# A nanobody against bacterial ribosomal protein bL17

The target is the bacterial large ribosomal subunit protein bL17: MRHRKSGRKLGRTSSHRKALFSNMVASLVTYGRIETTEAKAKELRSIAERTINWGVGVSELLGKEPSQLSKEEQAKLVHARRMAQRVLKNEDALRLLFSEVAPKLAGRPGGYTRVLKTRNRRGDAAPMAFIELVTARAS

The starting nanobody, numbered sequentially like the target: EVQLVESGGGQVETGGSLRLSCQASGSISSIKAMAWFRQRPGKEREFVATIFIKSGTTTYGSSVKGRFTISRDNAKSTVYLQMNSLKPEDTAVYYCYAPDRNSESWGQGTQVTVSS

This is the structural model for those sequences.
Amino acid sequence: MRHRKSGRKLGRTSSHRKALFSNMVASLVTYGRIETTEAKAKELRSIAERTINWGVGVSELLGKEPSQLSKEEQAKLVHARRMAQRVLKNEDALRLLFSEVAPKLAGRPGGYTRVLKTRNRRGDAAPMAFIELVTARAS
Amino acid sequence: EVQLVESGGGQVETGGSLRLSCQASGSISSIKAMAWFRQRPGKEREFVATIFIKSGTTTYGSSVKGRFTISRDNAKSTVYLQMNSLKPEDTAVYYCYAPDRNSESWGQGTQVTVSS
Repeated sequence: MRHRKSGRKLGRTSSHRKALFSNMVASLVTYGRIETTEAKAKELRSIAERTINWGVGVSELLGKEPSQLSKEEQAKLVHARRMAQRVLKNEDALRLLFSEVAPKLAGRPGGYTRVLKTRNRRGDAAPMAFIELVTARAS
Repeated sequence: EVQLVESGGGQVETGGSLRLSCQASGSISSIKAMAWFRQRPGKEREFVATIFIKSGTTTYGSSVKGRFTISRDNAKSTVYLQMNSLKPEDTAVYYCYAPDRNSESWGQGTQVTVSS
């Protein structure tokens, strides 16, 4: 009988954290807005922006008929989808990113989300915030 | 700074057509794409169509695809939205939009009303 302790739990927390953010990005893409702690919203923002940028970065190609795409352009679309999928494991959310979210943000060079402070959560008084896609509201 | 001015809104019967215009002026050389959004009564602003200025490539929201056509006239710095087969649910204020890293510009809006 041997110990299996070693490895402590350090590697496992990385996997759990990755799944958490994957689900939160999927919710943001699907609903356009989610509420979470301010700390999570700020951390989520960079991950969400990079992920969404894979879709926005090819939004012009998404507007072309398949017959109008060169082989290089087709490969670029496949690559963008594969890179976004590293975060967006949910296939429905991944589809929405390319079919609905990216077209709405087309031409925008960055800054796809905003974080809006709301209030403290009752139980533990954690500061809360919305994170939302910028095209969800007019100024 | 970019200024956007919409025109062409009005009242039309179901099945009718309208053509909206959006003229851009000011510091427009950096604009890569222009778009139309609309806000239906009691609803949030929603995407209608985008055109990439240099290539002319277009994309459409699912509710308008096949009925609306976005186009541009680069010589006039103008983008158009041809709206055919209009339905009462197309009733909204239509906004012209030009994204930019330093700012984003919205037009003042033009009302489209489709009567049954």

All structures and effects of mutations described here come from computer prediction, and none has been measured.

1. The first variant combines A33Q in CDR1 with F52I, S55N and T59N in CDR2, and is predicted to impair binding severely. In the starting design, which serves as the reference, binder F52 rests against target S59, E60 and A106, while S55 donates or accepts a hydrogen bond at target E60. Binder T59 lies against target P103, and A33 grazes A106 and G107. The variant has no reliable pose, so the damage cannot be traced to one mutation.

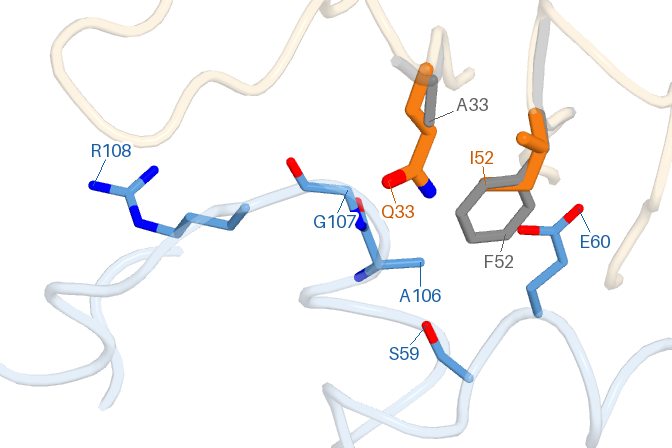
F52I and A33Q are laid onto the reference pose near target S59, E60, A106, G107 and R108, with old side chains gray, new ones orange and target residues blue. Dashes in these pictures mark polar contacts in a single prediction; a bond that most other predictions lack is treated as absent in the text.

2. Pairing F52N with T59L is predicted to be very harmful. One mutation replaces the aromatic ring beside target S59, E60 and A106 with a small amide, and the other puts a larger, nonpolar side chain at the position facing target P103. No dependable complex emerges, and this variant alone cannot separate the two effects.

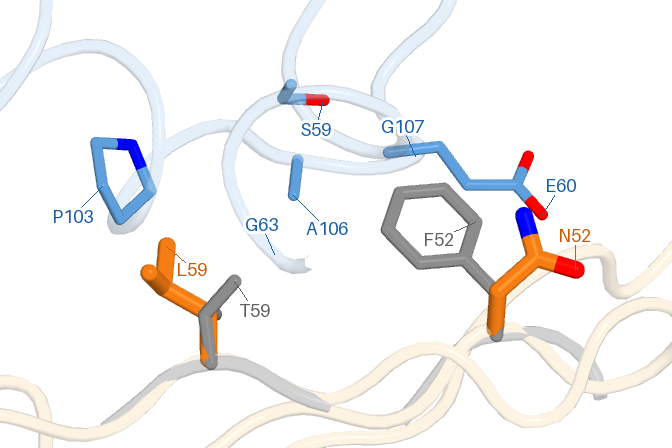
T59L and F52N are superimposed on the reference pose beside target S59, E60, G63, P103 and A106.

3. F52M comes with three CDR3 mutations, D100L, R101P and E104G, and predicted binding falls sharply. In the reference, binder E104 forms a salt bridge with target R108, R101 lies against target P109, and D100 brushes the same proline. Glycine cannot keep the salt bridge, proline restricts the loop backbone, and methionine lacks the flat face of F52. Any of these could matter, but the pose is too uncertain to tell.

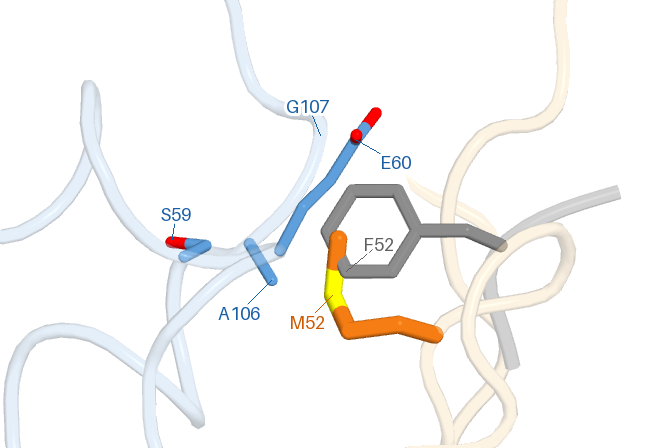
F52M is shown with target S59, E60, A106 and G107.

4. The set T50N, T59S, Y97E and E104S is predicted to do substantial harm. Binder T50 and T59 in CDR2 both face target P103, the former only lightly. In CDR3, Y97 and E104 engage target R108 through a hydrogen bond and a salt bridge. Replacing both partners of this arginine is a plausible cause, though the variant offers no trustworthy structure to support it.

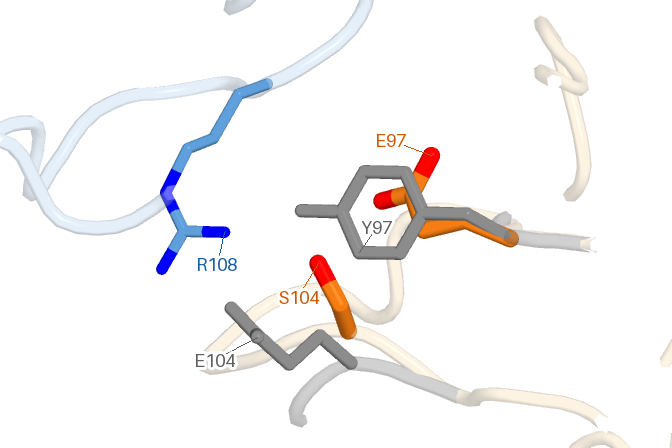
E104S and Y97E are placed on the reference pose next to target R108.

5. T59L on its own is predicted to improve binding greatly, and this variant becomes the reference. Where threonine meets only target P103, leucine also reaches target S59, L62 and G63 on a neighboring helix. Its longer hydrocarbon side chain appears to suit a patch formed by a proline, a leucine and the backbone exposed at a glycine. The result also points to F52N as the harmful mutation in variant 2.

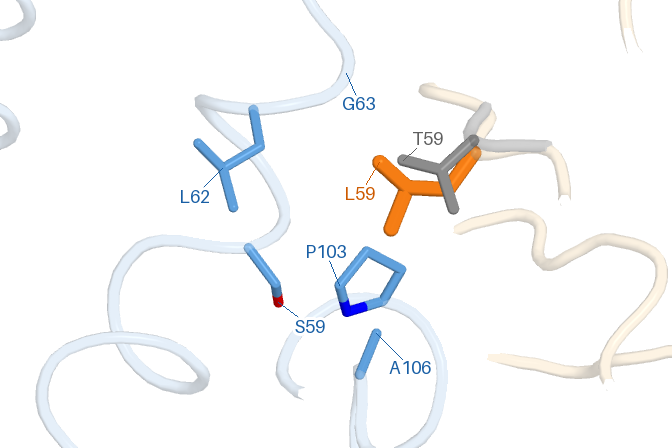
T59L is shown among target S59, L62, G63, P103 and A106.

6. Together, T50Y, F52Y, L59T and Y97N are predicted to impair binding heavily. The variant gives up the leucine and replaces binder Y97, which in this reference hydrogen-bonds to target R108 and leans on T135. It also brings a large ring to position 50, near target P103 and A106, and adds a hydroxyl to the ring at 52. Without a credible pose, the share of each remains unknown.

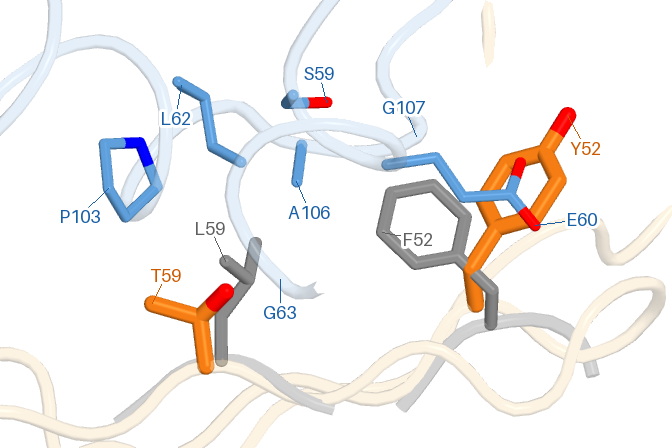
L59T and F52Y are overlaid on the reference pose with target S59, E60, L62, G63, P103 and A106.

7. The combination of T50N and S103T is predicted to be helpful, and both are carried forward. Binder T50 only skims target P103 and A106, whereas N50 hydrogen-bonds to the backbone of both. Asparagine carries its polar atoms farther out, which may let it reach the main chain where the target helix gives way to a loop. In CDR3, S103 has faint contact with target R108 and R114, and T103 has none that persists. The contacts suggest N50 as the source of the gain, but the two mutations are not separated.

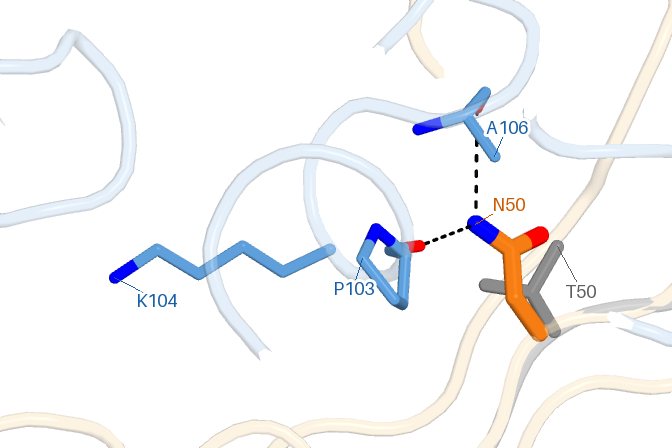
T50N is shown beside target P103, K104 and A106.

8. With T57V and T58A in CDR2, and D100Y and N102Y in CDR3, binding is predicted to improve, and all four enter the reference. Binder V57 keeps the threonine's contacts with target E60 and G63 and adds K64, perhaps because a methyl suits the hydrocarbon stems of these side chains better than a hydroxyl does. A58 grazes target G63, as T58 does. The tyrosines are peripheral: Y100 extends the aspartate's light touch on target R108 to P109 and G110, and Y102 comes just within reach of R108. Framework F37 loses contact with target K104. The gain belongs to the set as a whole.

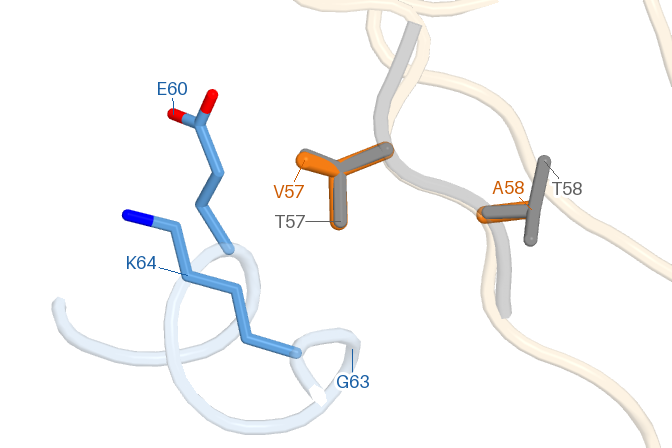
T57V and T58A are shown against target E60, G63 and K64.

9. A large loss of predicted binding follows A33K, S55G, V57G and R101Q. The glycines remove the hydrogen bond from binder S55 to target E60 and the packing of V57, and may loosen CDR2. Lysine puts a long, positive side chain where A33 sits close to target A106 and G107, not far from R108. Binder R101 has only marginal contacts along target R108 to G111. The variant cannot be placed with confidence, so these explanations remain conjecture.

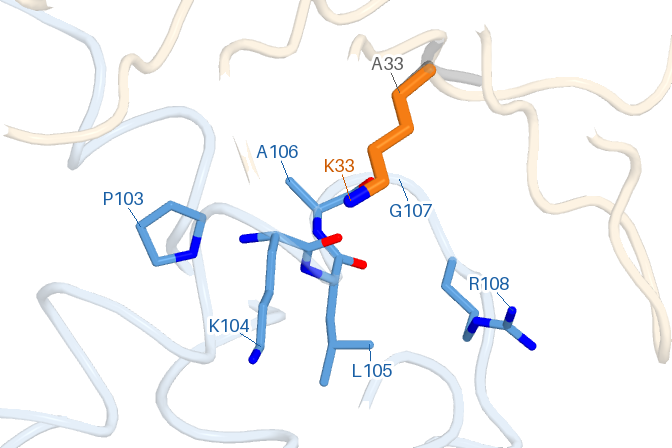
A33K is laid onto the reference pose near the target segment from P103 to R108.

10. Y102F is predicted to be harmless, with no clear benefit, and the reference keeps its tyrosine. Binder Y102 just brushes target R108, and phenylalanine makes no consistent contact. The hydroxyl therefore seems to contribute little at this edge of the interface.

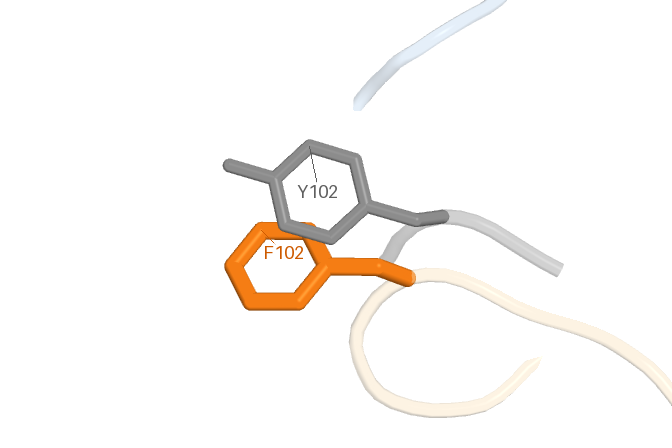
Y102F is shown with the old binder laid onto the new pose and no target residue close enough to draw.

11. Two CDR3 mutations, P99D and T103W, are together predicted to be strongly harmful. Binder P99 packs against target R108, which T103 lightly touches in this reference. Aspartate might seem a natural partner for arginine, but it sacrifices the proline ring and its restraint on the backbone, while tryptophan adds considerable bulk. No reliable pose is available to distinguish these possibilities.

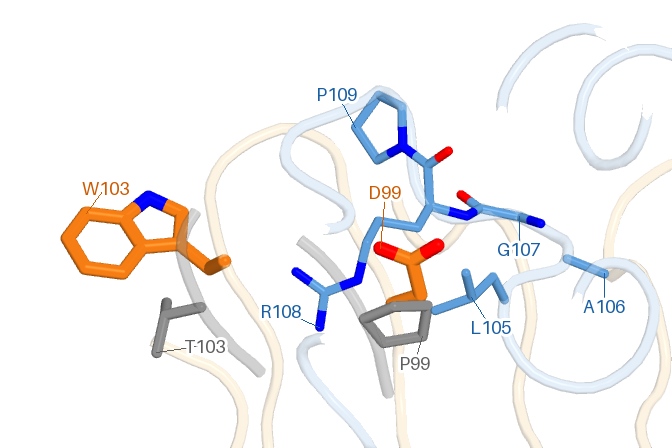
P99D and T103W are superimposed on the reference pose alongside target L105 to P109.

12. The variant carrying N50V, F52W, Y100N and Y102L is predicted to impair binding markedly. Valine cannot form the side-chain hydrogen bonds that binder N50 makes to the backbone of target P103 and A106, and tryptophan may be too large for the site of F52. The two tyrosines have only glancing contacts to lose. CDR2 is thus the likelier source of trouble, although the binder's placement is unresolved.

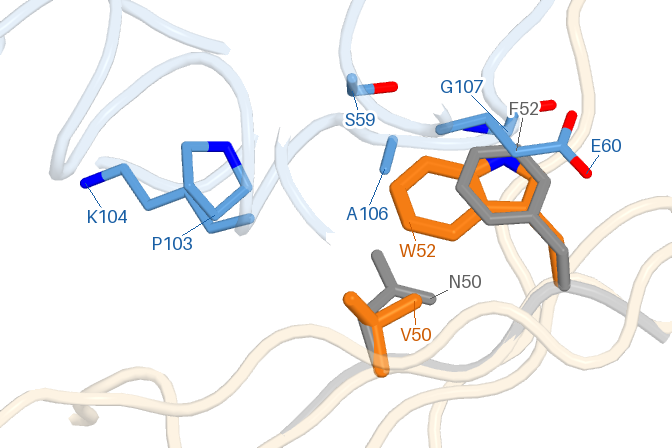
F52W and N50V are placed on the reference pose near target S59, E60, P103, K104 and A106.

13. The single reversion L59T is predicted to be very harmful. Threonine loses target L62 and only grazes S59, G63 and P103. The effect spreads: binder N50 loses both backbone hydrogen bonds, and F37 leaves target T135. New CDR3 contacts, from P99, R101 and Y102 to target G107, G110 and G111 respectively, do not compensate. Leucine apparently both fills its own patch and helps seat the binder so that N50 can reach its partners.

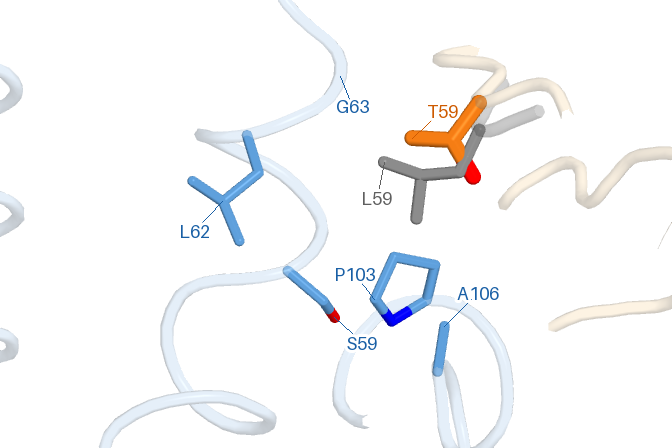
L59T is shown with target S59, L62, G63, P103 and A106.

14. Made alone, F52N is predicted to impair binding severely. Asparagine gains a hydrogen bond to target E60 but gives up the ring's packing across S59, E60 and A106, and binder V57 loses target K64. A new polar contact seems a poor exchange for a broad surface spanning the target's helix and loop. This supports the reading of variant 2, in which even L59 cannot rescue the same mutation.

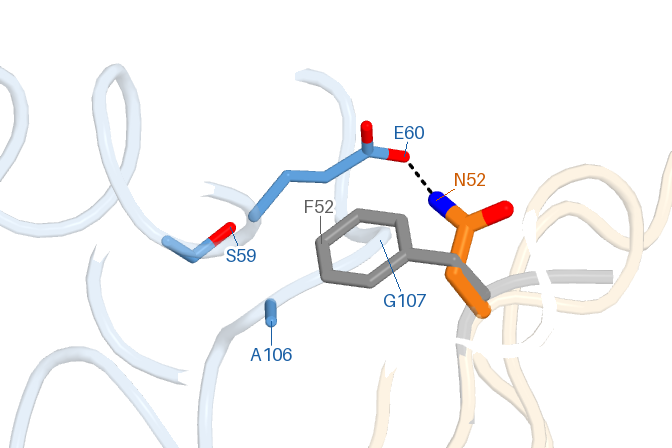
F52N is shown beside target S59, E60, A106 and G107.

15. Restoring four starting residues through N50T, L59T, Y100D and T103S is predicted to cause a large loss of binding. Binder T50 makes only faint contact in place of the backbone hydrogen bonds, and T59 packs against target P103 alone. D100 just reaches target P109, and S103 has no stable contact. Since L59T is very harmful by itself, the result says little about the other three.

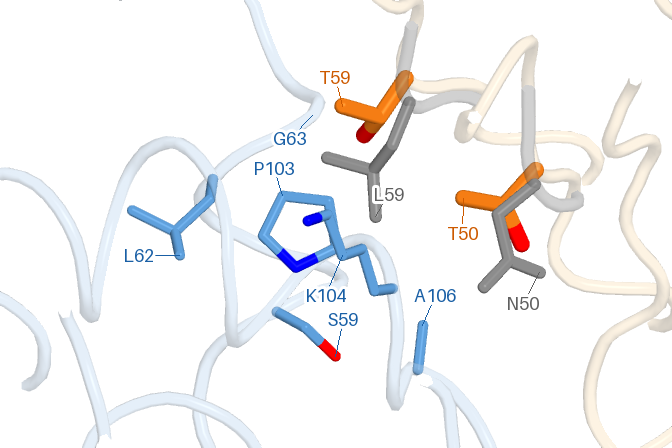
L59T and N50T are shown among target S59, L62, G63, P103, K104 and A106.

The best design is variant 8, which carries T50N, T57V, T58A, T59L, D100Y, N102Y and S103T. It has a confidently modelled interface and is predicted to bind far better than the starting nanobody.

Its sequence is: EVQLVESGGGQVETGGSLRLSCQASGSISSIKAMAWFRQRPGKEREFVANIFIKSGVALYGSSVKGRFTISRDNAKSTVYLQMNSLKPEDTAVYYCYAPYRYTESWGQGTQVTVSS

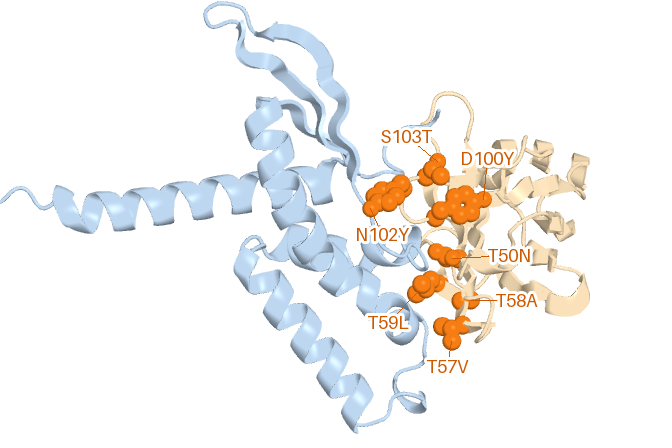
The final complex is shown with the target pale blue, the binder pale orange and side chains that differ from the start as orange spheres.

Against this target, the predictions most clearly favor two hydrophobic residues in CDR2: leucine at binder position 59, against target S59, L62, G63 and P103, and phenylalanine at 52, across target S59, E60 and A106. Asparagine at 50, bonding to the target backbone, and valine at 57, beside target E60, G63 and K64, are favored with less certainty because each arrives with other mutations.

The favored design also retains S55 for target E60 and surrounds target R108 with the hydrogen bond of Y97, the ring of P99 and the negative charge of E104. Its framework contributes too, with F47 on target P103 and K104, F37 on T135, R45 on A138, and E44 in a salt bridge with R137. None of these positions is tested singly, whereas the peripheral position 102 accepts either tyrosine or phenylalanine.

The predictions argue most directly against small polar replacements for the two hydrophobic residues, namely threonine at 59 and asparagine at 52, even when a hydrogen bond is gained. Other replacements of F52, and changes to the binder residues that engage target R108 most closely, also warrant caution, since every combination containing them is predicted to bind much worse.